# Side-chain choices in a minibinder for a Legionellaceae integrating conjugative element protein

The target is an integrating conjugative element protein from Legionellaceae, possibly a single domain of it: MRKTALVLGLLMITSCYAWQVINPEQYIKEAQAQLTEESLKLQEKLDARLPVSSKATVGEVVNRKVTLVNFSYPIFIIGDDATSRQWLQEHAKKLEEAQALGFVANISNSEQLQSLQQLTKAPLLPANVDDLMSLFQESYYPLAFFEGDLWQ

The starting binder is: MSEELKKIRRALKIMYAGFLIGDEEIREFFKKKFKKTLKFIRDAKKNEELKEFRKELVKILGNMTKSNPKLEEYLKKLGSEYEEFKKLLKELKN

All structures and outcomes here are predictions, and none has been checked by experiment.

## The middle of helix 1

The first mutant has glutamate in place of Ala17 and asparagine in place of Gly18. Predicted affinity falls sharply from the starting design. Ala17 sits against the target's Leu101, Phe103 and Leu125, while Gly18 has no stable partner. The mutant cannot be placed reliably, plausibly because larger, polar side chains do not suit this hydrophobic patch.

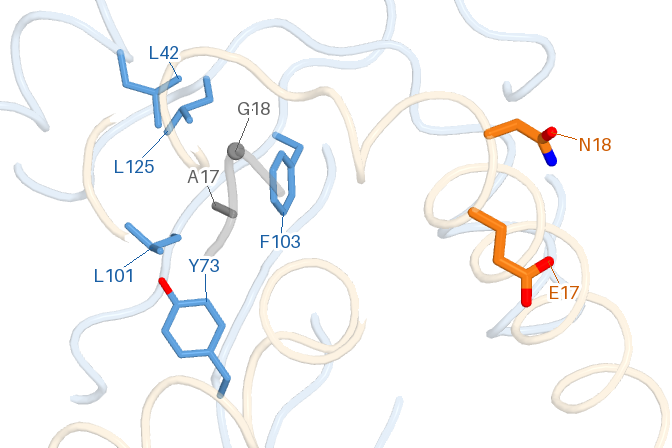
Glu17 and Asn18 overlaid on the earlier pose near target Leu101, Phe103 and Leu125, with old side chains gray, new ones orange and target residues blue. Dashes in these pictures mark polar contacts in a single prediction; the discussion ignores those that don't recur across predictions.

Phenylalanine in place of Met15, with lysine in place of Asn63 on helix 3, gives a predicted gain. Met15 touches target Leu42, whereas the ring lies against Glu38 and Ser39, perhaps covering that target helix better. Lys63 only grazes target Tyr73, but its contribution cannot be separated. Both edits carry forward in the incumbent, the best design so far.

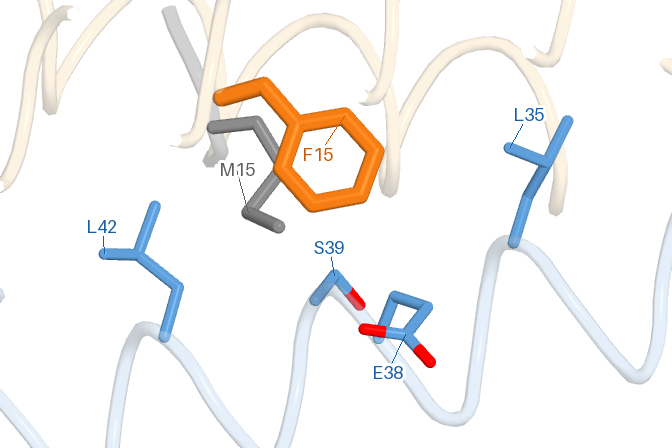
Phenylalanine in place of Met15, with target Leu35, Glu38, Ser39 and Leu42.

With threonine in place of Ala11 and leucine in place of Lys13, the binder is inferior to the incumbent by the score. The pose shifts, and position 11 moves from target Leu35 to Ser39 and Leu42. Leu13 lacks lysine's hydrogen bond to the backbone of target Gln99. Threonine's branch may crowd a space suited to alanine.

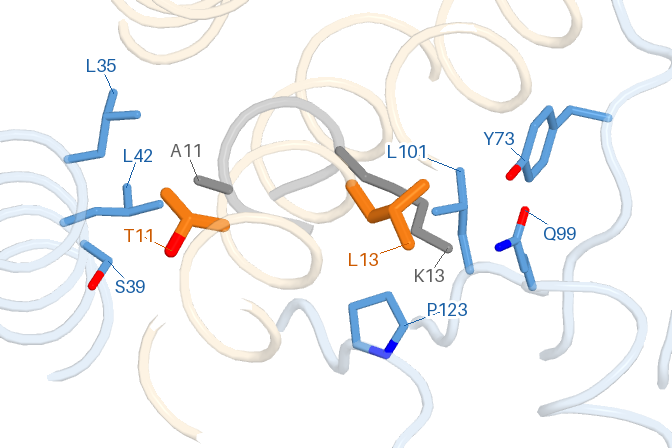
Thr11 and Leu13, with target Leu35, Ser39, Gln99 and Leu101.

Glycine in place of Ala11 and phenylalanine in place of Ile21 bring a large predicted loss. Without a methyl group, position 11 leaves target Leu35, though its backbone hydrogen-bonds to Ser39. Phe21 keeps isoleucine's contacts with target Phe103 and Ala127 and adds Leu132. Either the missing methyl or the extra bulk could be responsible.

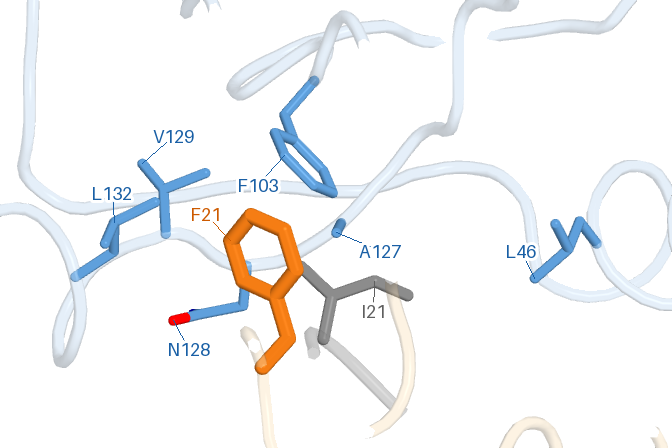
Phenylalanine in place of Ile21, near target Phe103, Ala127 and Leu132.

## Around the target's Tyr27 and Leu35

Serine in place of Ala11, together with isoleucine in place of Phe40 on helix 2, is predicted to weaken binding. Ser11 trades nonpolar contact with target Leu35 for hydrogen bonds to that residue's backbone and to Ser39. Ile40 still meets target Tyr27, Ala31 and Leu35 but misses Gln34. The new bonds apparently do not repay the lost packing.

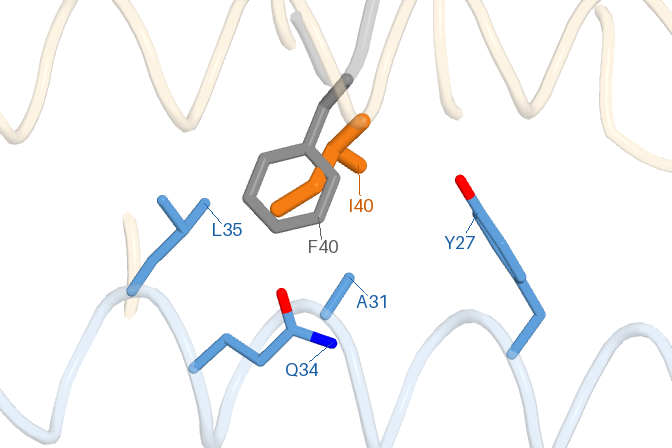
Isoleucine in place of Phe40, with target Tyr27, Ala31, Gln34 and Leu35.

With glutamate in place of Met1 and serine in place of Ala44, predicted affinity falls steeply. The binder's N-terminal residue lets go of target Ile28, which Ser44 on helix 2 now touches. The pose shifts, and binder Glu4 loses target Ile28, Lys29 and Gln32, suggesting that the start of helix 1 is unseated.

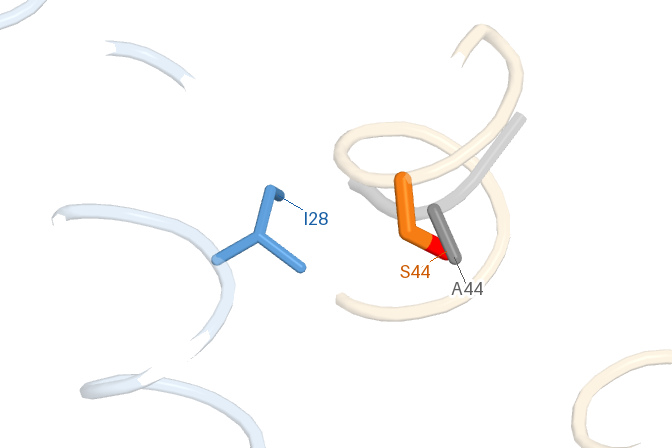
Serine in place of Ala44 beside target Ile28, with the old binder overlaid on the new pose.

The mutant with asparagine in place of Phe40 and methionine in place of Ser67 is far inferior by the score. Asn40 retains the backbone hydrogen bond to target Tyr27 but none of the ring's packing. Met67, on helix 3, gains target Tyr73. A small amide probably cannot replace the ring's broad nonpolar surface.

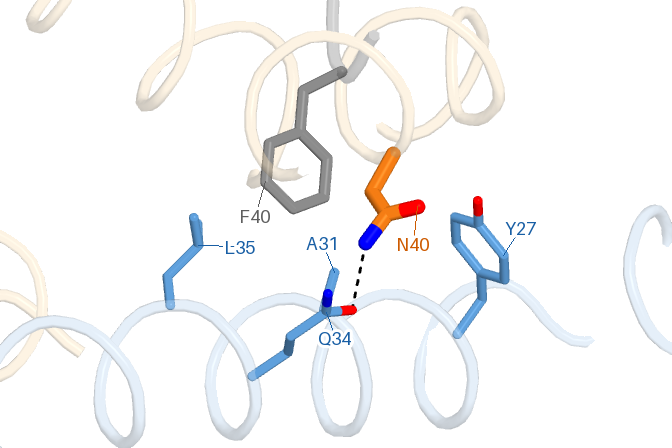
Asparagine in place of Phe40, with target Tyr27, Ala31, Gln34 and Leu35.

## The target's Phe71 and Tyr73 loop

A large predicted loss follows from methionine in place of Ile8 and valine in place of Leu20, both on helix 1. Met8 keeps target Leu35 but drops Gln32, while Val20 touches target Phe71 and Phe103 just as leucine does. Flexible methionine and shorter valine may each fit less snugly.

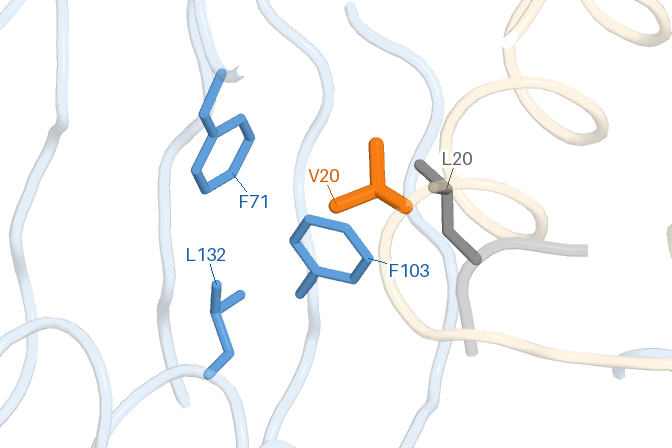
Valine in place of Leu20, with target Phe71, Phe103 and Leu132.

Methionine in place of Tyr16 and tryptophan in place of Met64 are predicted to weaken binding greatly. Tyr16 rests against target Tyr73, whereas Met16 merely brushes Leu101. Trp64 reaches Tyr73 from helix 3, but binder Lys13 loses it. An aromatic ring supplied from elsewhere seems a poor substitute.

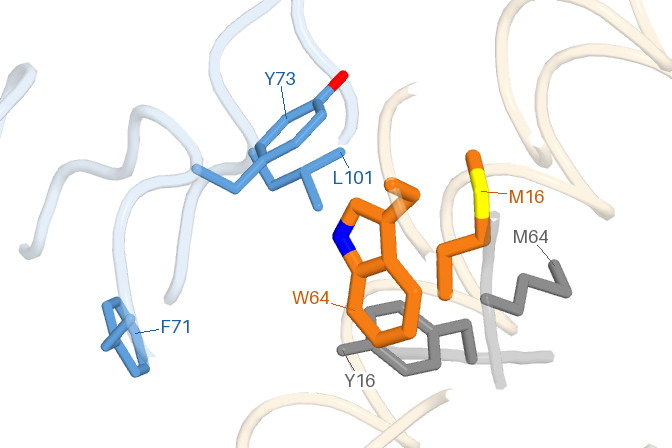
Met16 and Trp64, with target Phe71, Tyr73 and Leu101.

## The target's helical face from Tyr27 to Thr36

Pairing isoleucine in place of Phe40 with glutamate in place of Lys77 makes predicted affinity fall markedly. Ile40 again misses target Gln34, and position 77, on helix 4, has no lasting target contact in either form. Both Ile40 mutants lose, which points toward the ring, although the charge reversal could act indirectly.

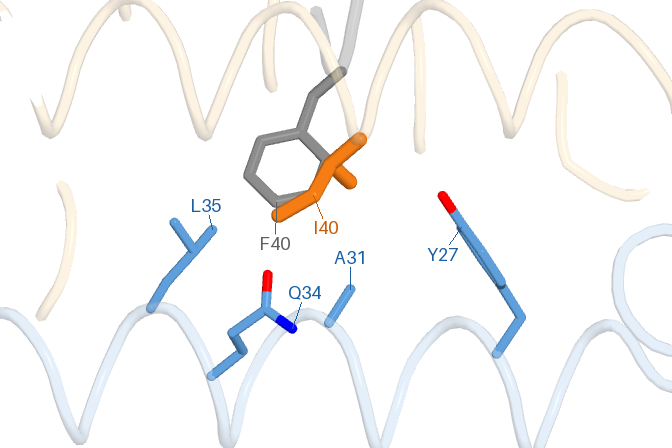
Isoleucine in place of Phe40, beside target Tyr27, Ala31, Gln34 and Leu35.

Tyrosine in place of Phe53 and phenylalanine in place of Met64, both on helix 3, leave the binder far inferior by the score. Phe53 nestles against target Tyr27, Ile28 and Ala31, but Tyr53 meets Gln32 instead. Its hydroxyl may be unwelcome at the largely nonpolar site. Phe64 reaches target Tyr73, as Trp64 does.

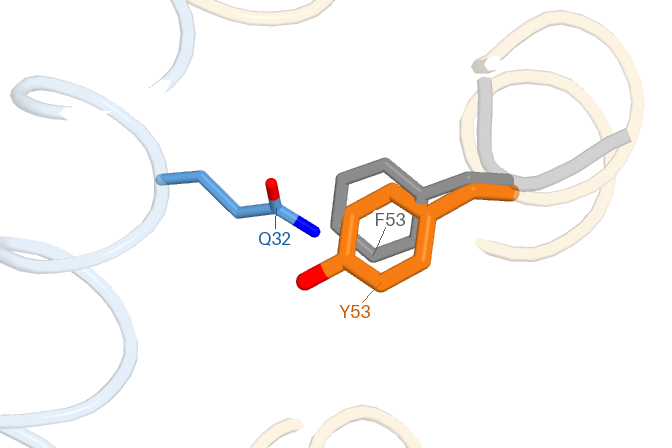
Tyrosine in place of Phe53 near target Gln32, with the old binder overlaid on the new pose.

Glycine in place of Met1 and aspartate in place of Glu4 give a predicted loss. Both shortened residues leave target Ile28, and Asp4 also gives up Lys29 and Gln32 for Thr36 as the binder shifts. Aspartate preserves the charge, so reach may be what matters at position 4.

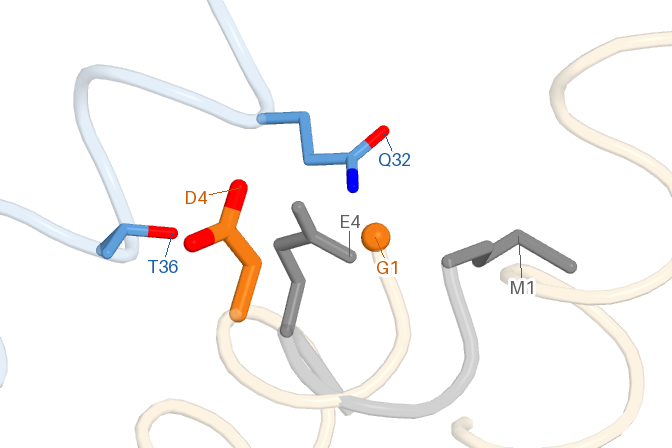
Gly1 and Asp4 near target Gln32 and Thr36, with the old binder overlaid on the new pose.

## Binder helices 1 and 2

With leucine in place of Lys13 and alanine in place of Phe30, predicted affinity rises substantially. Leu13 keeps target Tyr73 while releasing Gln99 and Leu101, and binder Arg9 picks up Gln99. Phe30 has no steady partner and Ala30 only skims target Leu42, so any benefit there may come from how the binder's helices settle. Since Leu13 also appears in a losing mutant, it cannot be credited alone. Both edits join the incumbent.

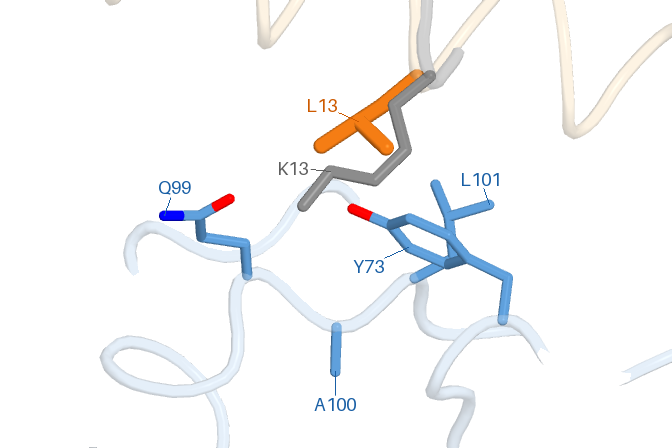
Leucine in place of Lys13, with target Tyr73, Gln99 and Leu101.

Serine in place of Phe15 and serine in place of Ala44 produce a large predicted loss against this new incumbent. Ser15 hydrogen-bonds to target Ser39 but forfeits the ring's packing across Leu35, Glu38 and Ser39. Ser44 loses target Tyr27. Again, a hydroxyl appears unable to replace nonpolar contact.

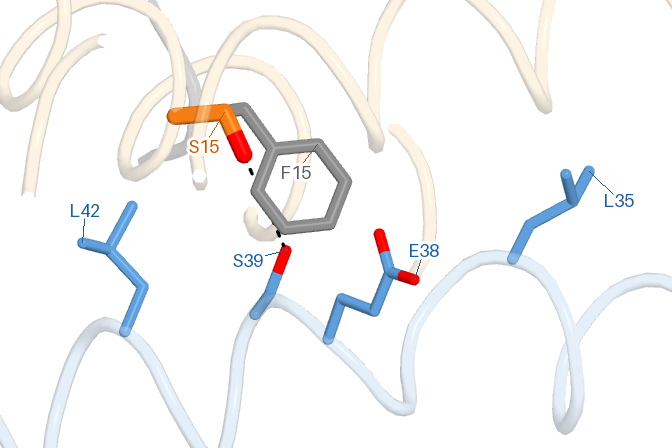
Serine in place of Phe15, with target Leu35, Glu38, Ser39 and Leu42.

Proline in place of Arg10, with asparagine in place of Asp23, is predicted to weaken binding severely. Pro10 loses arginine's hydrogen bond to the backbone of target Lys121 and its contact with Pro123, and it may distort helix 1. In the loop that follows, neutral Asn23 cannot keep the salt bridge to target Arg49.

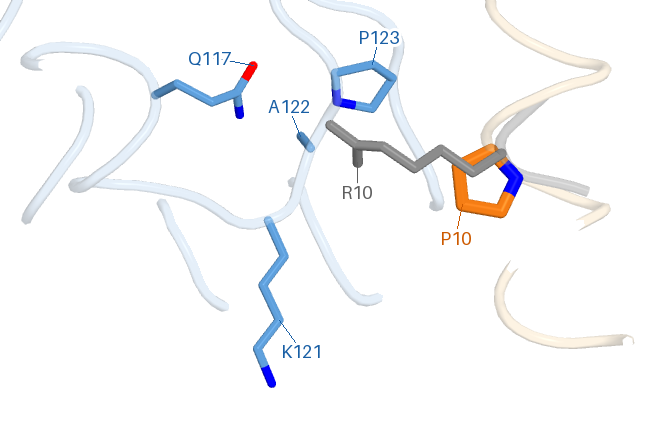
Proline in place of Arg10, with target Gln117, Lys121 and Pro123.

## Toward the target's Pro24

Isoleucine in place of Lys36 and tyrosine in place of Glu49 leave predicted affinity essentially unchanged, and the incumbent stays. On helix 2, Ile36 gives up a hydrogen bond to target Gln34 and a salt bridge to Glu38. On helix 3, Tyr49 touches target Pro24 as glutamate does. Those polar links may be worth little, or the edits may offset each other.

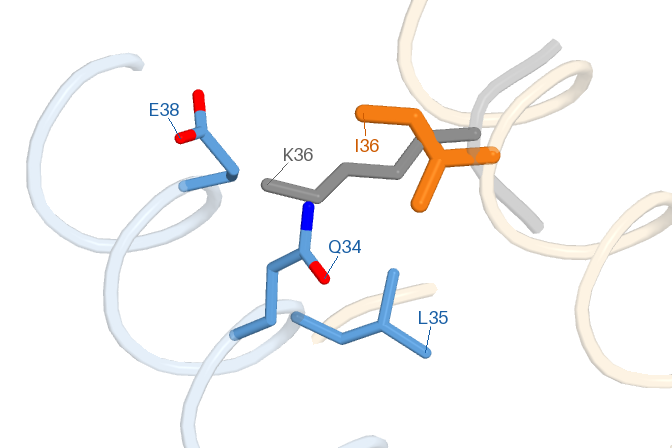
Isoleucine in place of Lys36, with target Gln34, Leu35 and Glu38.

A mutant carrying serine in place of Ala11 and tyrosine in place of Leu50 is inferior by the score. Ser11 again forms hydrogen bonds, this time retaining its packing against target Leu35. Tyr50, on helix 3, hydrogen-bonds to the backbone of target Ile22 but loses Ile28. Binder Phe40 and Ala44 stop packing against target Tyr27, perhaps displaced by the larger ring.

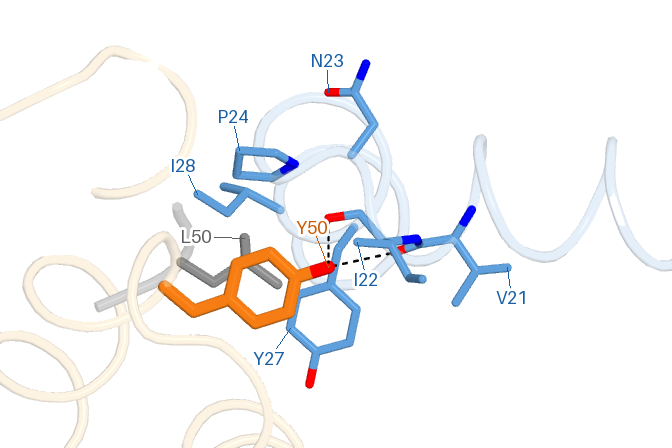
Tyrosine in place of Leu50, with target Ile22, Pro24, Tyr27 and Ile28.

With tyrosine in place of both Glu4 and Leu50, predicted affinity falls far. Tyr4 keeps target Gln32 but loses Ile28 and Lys29, while Tyr50 leaves target Pro24 and Tyr27 to lie against Ile28 and Gln32. Its different placement in the two Tyr50 mutants suggests that the ring does not settle into leucine's site.

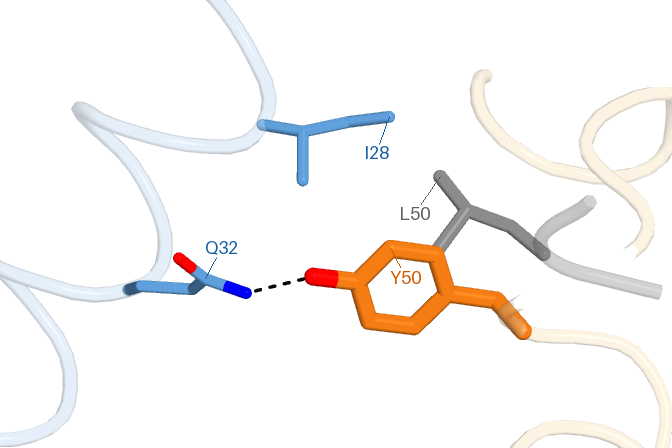
Tyrosine in place of Leu50 near target Ile28 and Gln32, with the old binder overlaid on the new pose.

## The whole interface

The best design carries Leu13, Phe15, Ala30 and Lys63, and is far superior to the start by the score: MSEELKKIRRALLIFYAGFLIGDEEIREFAKKKFKKTLKFIRDAKKNEELKEFRKELVKILGKMTKSNPKLEEYLKKLGSEYEEFKKLLKELKN

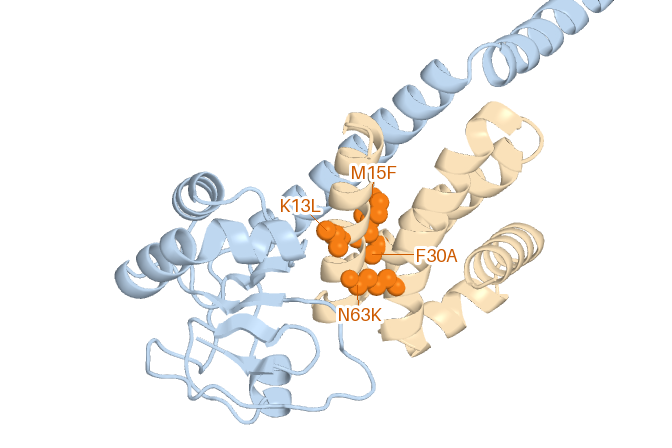
The final complex, with the target pale blue, the binder pale orange and side chains that differ from the start as orange spheres.

Because every mutant pairs edits, preferences at single positions remain inferences. The predictions favor a nonpolar binder face along the target helix from Pro24 to Leu42: phenylalanine at 15, 40 and 53, isoleucine at 8, leucine at 50 and a small alanine at 11. They also favor binder Ala17 against the target's hydrophobic strands, Tyr16 beside target Tyr73, and Leu13 combined with Ala30.

Around this core, the favored binder keeps the reach of Glu4 and Arg10, and an acidic residue at 23 opposite target Arg49. The predictions disfavor charge at 17, proline within helix 1, tyrosine at 50 or 53, and trading nonpolar packing for a new hydrogen bond.